User: What chemical problem does this site on a NifB/NifX family molybdenum-iron cluster-binding protein pose for a minibinder?

Target: MKIAVAKDENIVAEHFGHCHQYALFTVENNQIIEEKLLDAPEHAPGVIPKFLSENGANVVLAGGMGQGAISLFNEMGITVYLGVCGTIEEAIQKYIDGSLVSGQNVCDH

Starting binder: NSPEEEEEDAGMSVEELQERAWRLMERIDRLRERVRVSRELADRFYDLYDLWLVMGDWSKAMLREMIRRLREILREVERLAQ

Folding the sequences together gives this model.
């Protein structure tokens, strides 16, 4: 299973569409077996689901995302966790532990 | 949209409309960094911005409606930046 985390330095990006990088985690048997840093793709219509699919991501973690985008990700079978705050390390560990709760579609900062 | 804007958009290809939507989003993004926009206005903008990044199958009609909404947002941001 592969999880993409919208990245702003060492924290989860506040807004999905404005991050410059993603941290891609490969998790097997509740263990991180690989971590890759990916640059966000060049801006183009519909580019993000293609980018995620090409990298095998099934899950996205971010602070916030627009309602239409949320709906489309769900239709594509990509699970979205929103309202995710704090460090990327904390976020991915909570996801693995099963304690990550998808919060409100904003990250308070 | 003004009548001139509607006529111009009606004559554009999908690719031309996609480029226009992006240019409007870029301009809105630059201007809103220089002013304080309401949460409501920011949410309207980001709904369109994120939809554009995620949706790959755009018809001309969908793009023209998106552009119309982006122009509305741009006018609101421009008034704040006056």
């Amino acid at each position: 299973m592969k999880i993409a985390v919208a990245k702003d330095e060492n924290i989860v990006a506040e807004h999905f569409g404005h991050c410059h990088q993603y941290a891609l985690f490969t998790v097997e048997n509740n263990q991180i077996i690989e971590e890759k840093l990916l640059d966000a793709p060049e801006h183009a219509p519909g580019v993000i689901p293609k980018f995620l699919s090409e990298n095998g991501a099934n899950v996205v973690l971010a602070g916030g995302m627009g309602q239409g985008a949320i709906s489309l990700f769900n239709e594509m079978g990509i699970t979205v966790y929103l309202g995710v705050c704090g460090t990327i390390e904390e976020a991915i560990q909570k996801y693995i532990d099963g304690s990550l709760v998808s919060g409100q579609n904003v990250c308070d900062h | 949209n003004s009548p001139e804007e509607e006529e111009e958009d009606a004559g554009m290809s999908v690719e031309e409309l996609q480029e226009r939507a992006w240019r409007l989003m870029e301009r809105i993004d630059r201007l809103r960094e220089r002013v304080r926009v309401s949460r409501e206005l920011a949410d309207r903008f980001y709904d369109l911005y994120d939809l554009w990044l995620v949706m790959g199958d755009w018809s001309k009609a969908m793009l023209r409606e998106m552009i119309r909404r982006l122009r509305e947002i741009l006018r609101e941001v421009e008034r704040l930046a006056q």

Reply: The site mixes histidines, glycines with exposed backbone, and hydrophobic side chains, so a binder has to satisfy polar groups while covering the greasy surface beside them. All structures and binding changes here are computational predictions, not observations.

User: The starting binder is the first template, meaning the best design so far. Its W52, on helix 3, rests against target H43, A44 and P45 and shares a backbone hydrogen bond with G46. What does W52Y do?

Reply: It comes out ahead in the prediction and becomes the template. Tyrosine keeps A44, P45 and the backbone bond, but not H43. The smaller ring may sit more comfortably, though the contacts don't explain the gain.

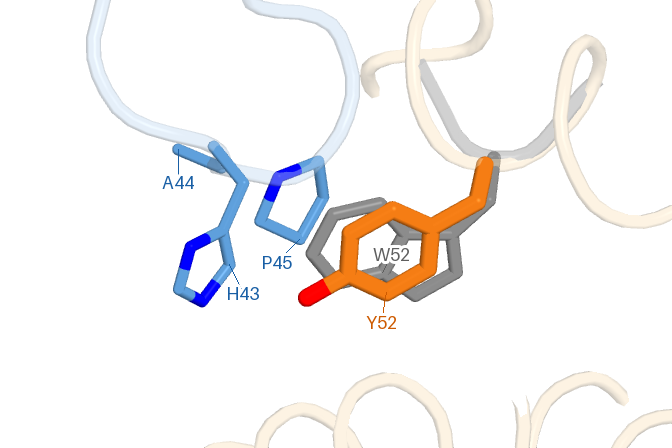
W52Y beside target H43, A44 and P45, with the old side chain gray, the new one orange and target residues blue. Dashes in these pictures mark polar contacts in a single prediction; the discussion ignores those that don't recur across predictions.

User: Binder D29, on helix 2, hydrogen-bonds to target H18. What about D29R?

Reply: Computed binding goes down. Arginine still touches H18 but loses the hydrogen bond, suggesting that this histidine prefers an acceptor.

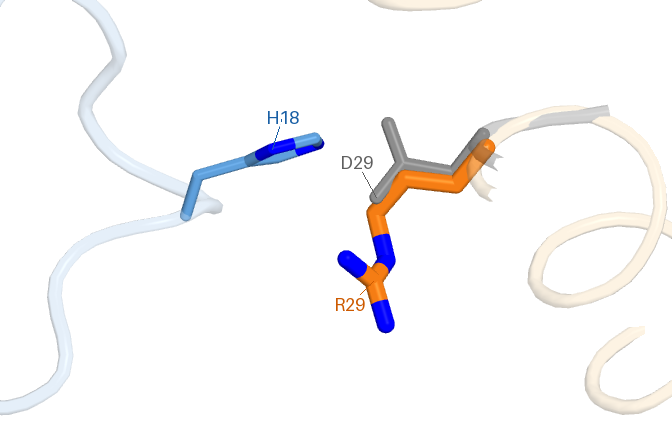
D29R beside target H18.

User: And Y52R, replacing the ring that lies on target A44 and P45?

Reply: It ranks far lower. Arginine retains P45 and the G46 bond but loses A44, and binder L53 loses its backbone bond to target I48. A flexible, charged chain probably covers this patch less well than a ring.

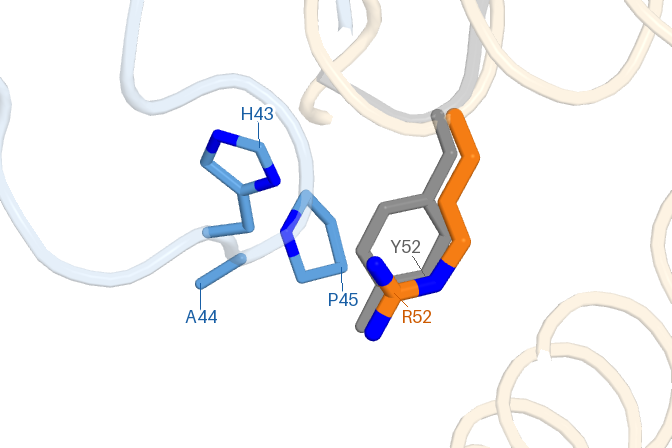
Y52R with target H43, A44 and P45.

User: Binder V54 ends helix 3 among target F16, P49, A69, L72 and F73. How does V54N fare?

Reply: The predicted effect is strongly negative, and the binder cannot be placed reliably. Burying an amide in that hydrophobic pocket would likely leave its polar groups without partners.

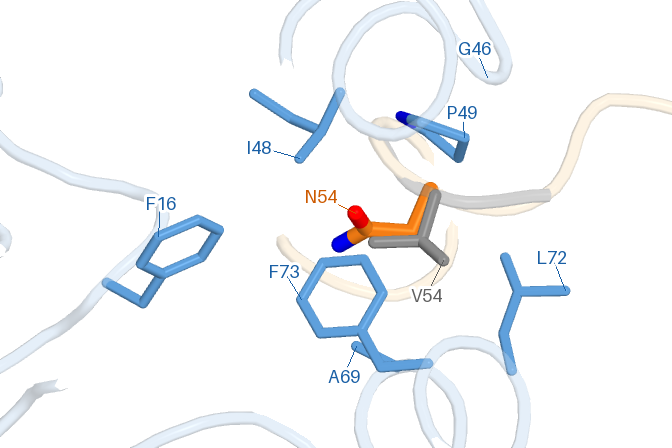
V54N with target F16, G46, I48, P49, A69, L72 and F73.

User: What if Y52A trims the side chain that meets target A44 and P45?

Reply: That is expected to be a much weaker binder. Alanine only grazes A44, P45 and G46, so the ring's broad surface seems to matter.

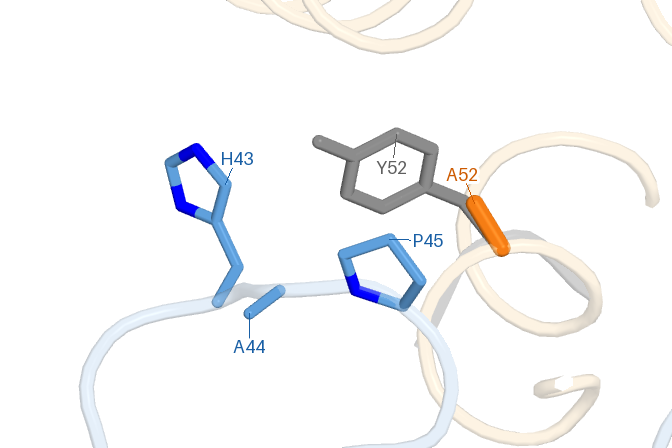
Y52A near target H43, A44 and P45.

User: Binder L51, on helix 3, lies against target G68, and Y52 against A44 and P45. How about L51A/Y52F?

Reply: The pair comes out far behind in the prediction. Phenylalanine keeps tyrosine's contacts, while alanine leaves G68 and just brushes A69. Lost leucine packing is a plausible cause, but the missing hydroxyl could also matter.

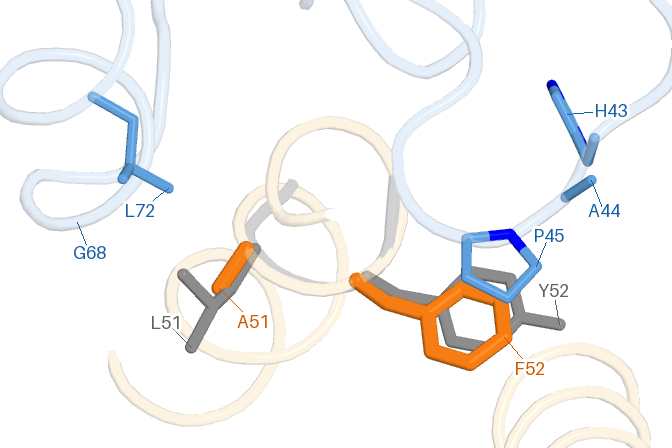
L51A/Y52F with target H43, A44, P45, G68 and L72.

User: Binder R39, on helix 3, makes only slight contact with target V106. Does R39F change anything?

Reply: Computed binding is about level, so the template stays. The ring reaches target H109, while binder D50 loses packing against G66. This position appears peripheral.

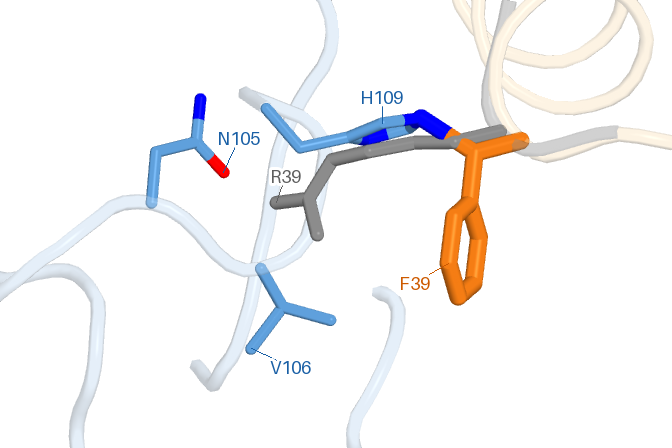
R39F near target N105, V106 and H109.

User: Binder L53, on helix 3, touches target G17 and I48, and its backbone bonds to G46, V47 and I48. What happens with L53F?

Reply: It ranks much lower. The backbone bonds persist, and the ring meets H43, V47 and I48 but leaves G17. Phenylalanine may be too bulky, though the contacts alone don't show why.

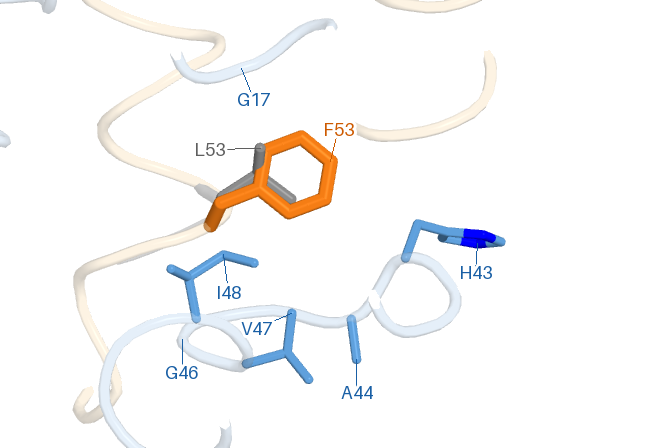
L53F with target G17, H43, A44, G46, V47 and I48.

User: And V54M, in the target pocket around F16, L72 and F73?

Reply: The predicted effect is negative. Methionine exchanges F16 for I48, and neighboring binder M55 loses contact with target L72. The pocket seems to favor a compact hydrophobic group over a long one.

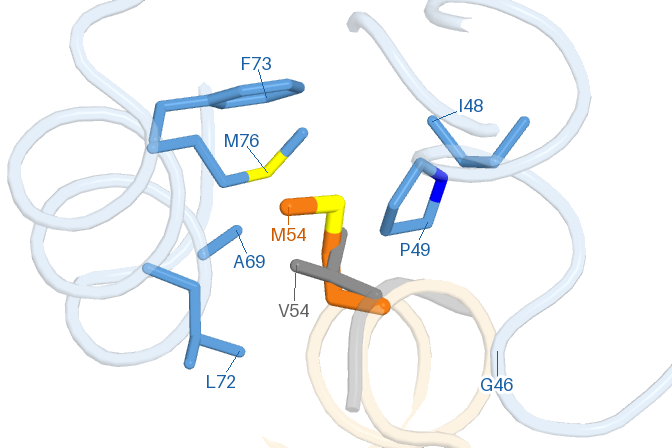
V54M with target G46, I48, P49, A69, L72, F73 and M76.

User: What does V54P do in place of that same pocket-filling valine?

Reply: Computed binding drops sharply, with no dependable arrangement of the complex. Proline lacks a backbone NH and may distort the helix end, where several bonds to the target form.

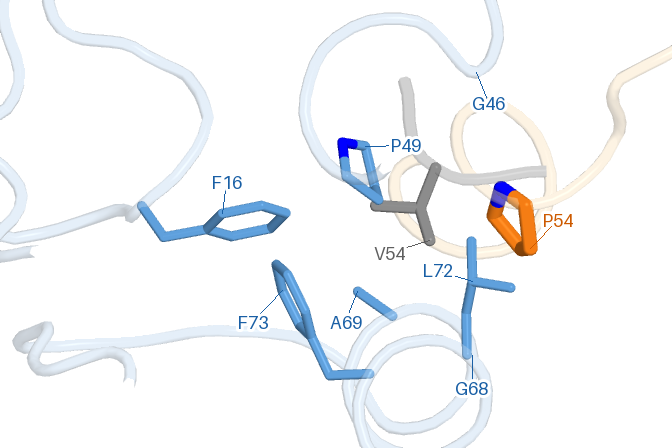
V54P with target F16, G46, P49, G68, A69, L72 and F73.

User: D29I/L51A alters the binder residues that bond to target H18 and cover G68. What is the result?

Reply: It is expected to be a far weaker binder, and its placement is uncertain. Losing either the acceptor or the leucine could contribute. Both designs containing L51A fare badly, but neither isolates it.

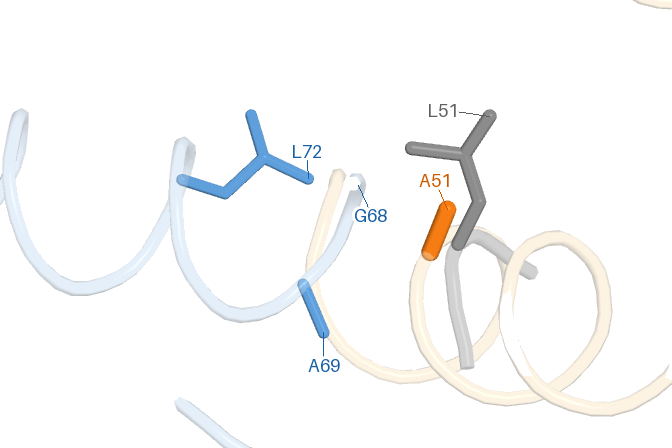
The L51A substitution with target G68, A69 and L72.

User: What about D29P/G56L? Binder D29 bonds to target H18, and G56, in the loop after helix 3, skims G46.

Reply: This design ranks lower. Leucine settles against G46 and binder Y46 gains target H109, but proline has no lasting target contact. The lost bond or a disturbed helix 2 may be responsible, though the leucine's own effect is unknown.

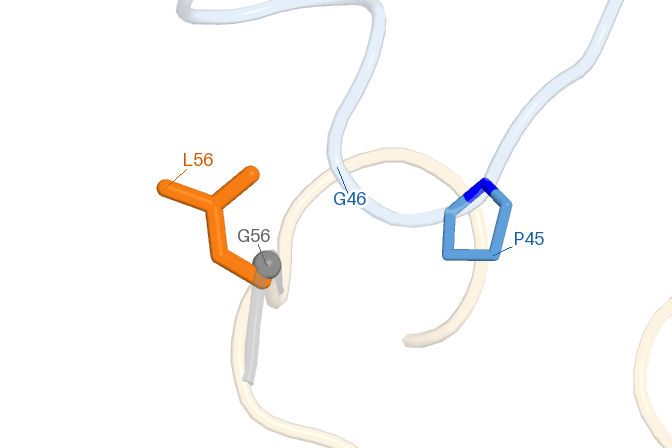
The G56L substitution near target P45 and G46.

User: How does L53T do, replacing the leucine against target G17 and I48?

Reply: It falls well behind in the prediction. The backbone bonds survive, but both packing contacts disappear, as does binder D47's bond to target Q67. Threonine is probably too short to fill the space.

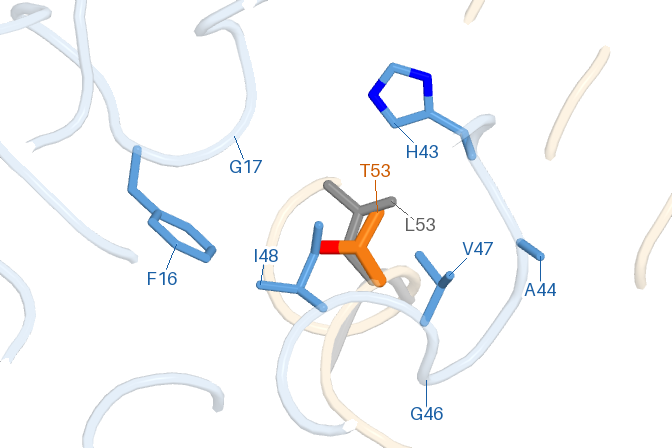
L53T with target F16, G17, H43, A44, G46, V47 and I48.

User: And L53V, at the same spot between target G17 and I48?

Reply: Computed binding goes down steeply. Valine holds I48 and the backbone bonds but misses G17. Binder D50 gains a bond to G17, while D47 loses its Q67 bond and Y49 leaves target H18. Short, beta-branched residues seem to fit poorly whether polar or not.

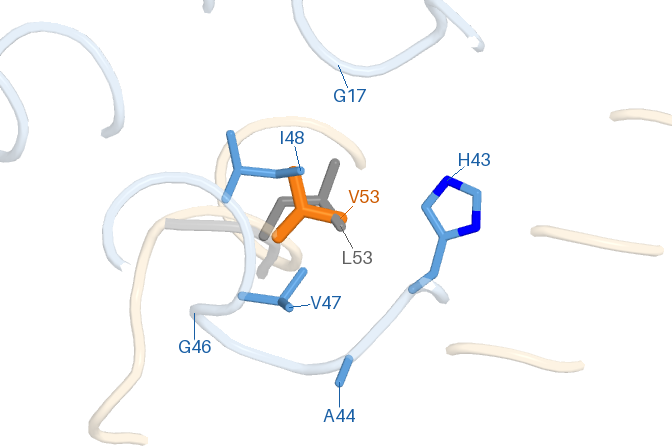
L53V with target G17, H43, A44, G46, V47 and I48.

User: Binder D50, on helix 3, touches target F16 and bonds to the G66 backbone. What follows from D50Y?

Reply: The predicted effect is heavily negative, leaving no trustworthy model of the complex. A large ring probably cannot fit where the small carboxylate meets the backbone.

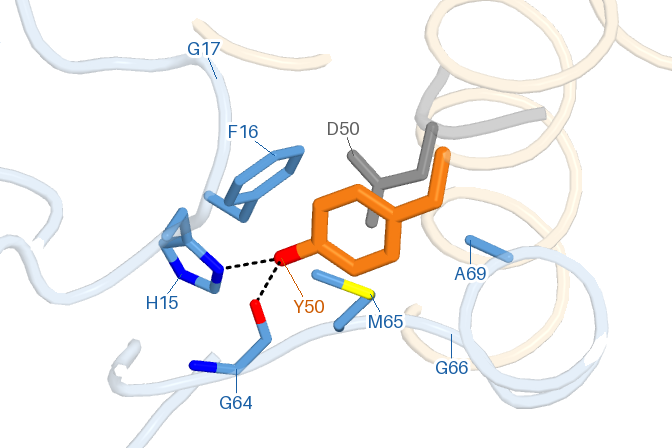
D50Y with target H15, F16, G17, G64, M65, G66 and A69.

User: Binder R32, on helix 2, grazes target H18, and Y46, on helix 3, lies against H15 and H18. What about R32M/Y46F?

Reply: It ranks about the same, and the template is unchanged. Methionine makes no consistent contact, and phenylalanine keeps both histidines. The arginine and the hydroxyl look dispensable here, unless their effects cancel.

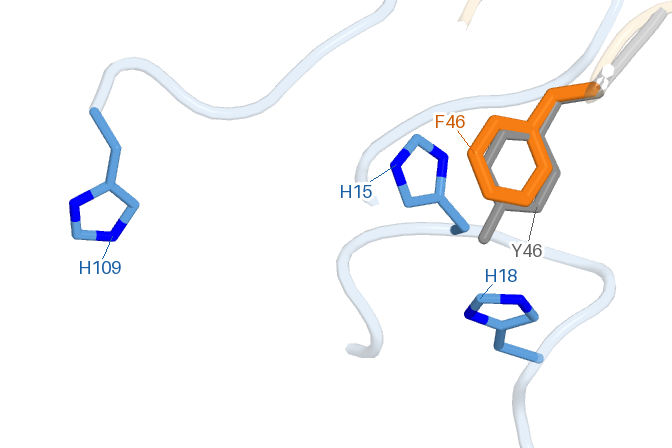
The Y46F substitution with target H15, H18 and H109.

User: What does L53H do in place of leucine's contacts with target G17 and I48?

Reply: The prediction is roughly a tie, so leucine stays. Histidine meets H43 and I48 and keeps the backbone bonds to V47 and I48, though not G46. Longer than valine and smaller than phenylalanine, it suggests that size and shape matter more here than hydrophobicity.

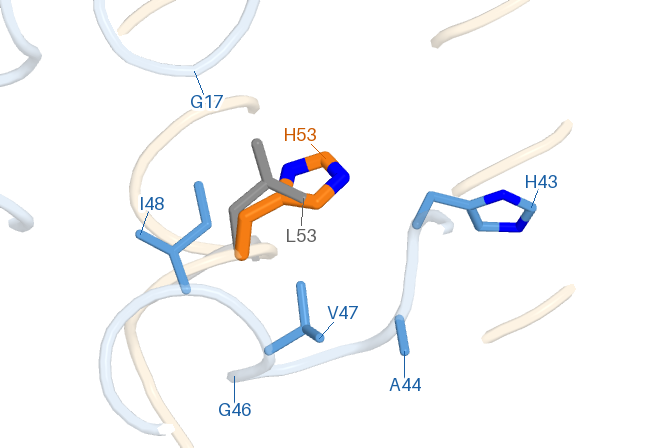
L53H with target G17, H43, A44, G46, V47 and I48.

User: On helix 3, binder D47 bonds to the target's Q67 backbone, and Y49 rests on G17 and H18. How does D47E/Y49K compare?

Reply: It is expected to be a stronger binder and becomes the template. Glutamate bonds to the backbone of both Q67 and G68, and lysine to that of G17. Binder E19, Y46 and D50 gain bonds to target H43, H18 and G17, respectively, while D29 loses its H18 bond. The richer polar network may explain the gain, but neither substitution can take the credit alone.

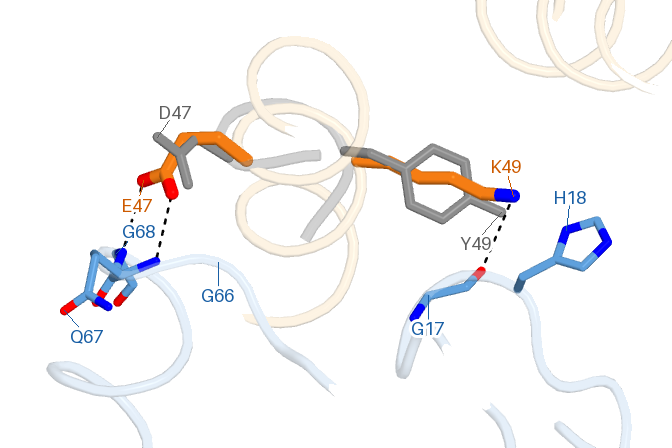
D47E/Y49K with target G17, H18, G66, Q67 and G68.

User: Binder D29 now only brushes target H18. What about D29E?

Reply: Computed binding goes up, and the substitution is kept. Glutamate restores the hydrogen bond to H18, probably because its extra methylene spans the gap.

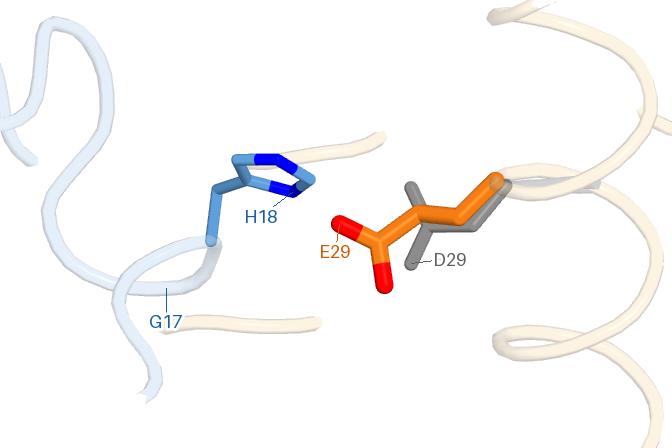
D29E with target G17 and H18.

User: Which design is best overall, and what does this target want?

Reply: The best carries D29E/D47E/Y49K/W52Y and ranks far higher than the start, with a confidently predicted interface.

Final binder: NSPEEEEEDAGMSVEELQERAWRLMERIERLRERVRVSRELADRFYELKDLYLVMGDWSKAMLREMIRRLREILREVERLAQ

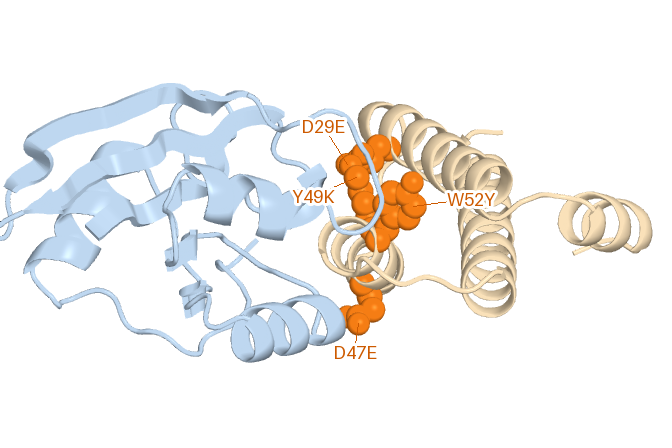
The final complex, with the target pale blue, the binder pale orange and side chains that differ from the start as orange spheres.

The predictions favor an interface centered on the end of binder helix 3, where the backbone of residues 52, 53 and 55 bonds to the target's G46 to I48 stretch. They favor an aromatic ring at 52 over target A44 and P45, with tyrosine the best tried, leucine or histidine at 53, and valine at 54 in the hydrophobic pocket. Leucine at 51 is probably worth keeping.

Around that core, they favor D50 and the E47/K49 pair against the target's exposed backbone, a ring at 46 beside target H15 and H18, and an acid at 29 long enough to reach H18. Positions 32 and 39 appear more tolerant.

They disfavor arginine at 29, bulk at 50, arginine or alanine at 52, phenylalanine or short branched residues at 53, and a polar, long or helix-breaking residue at 54.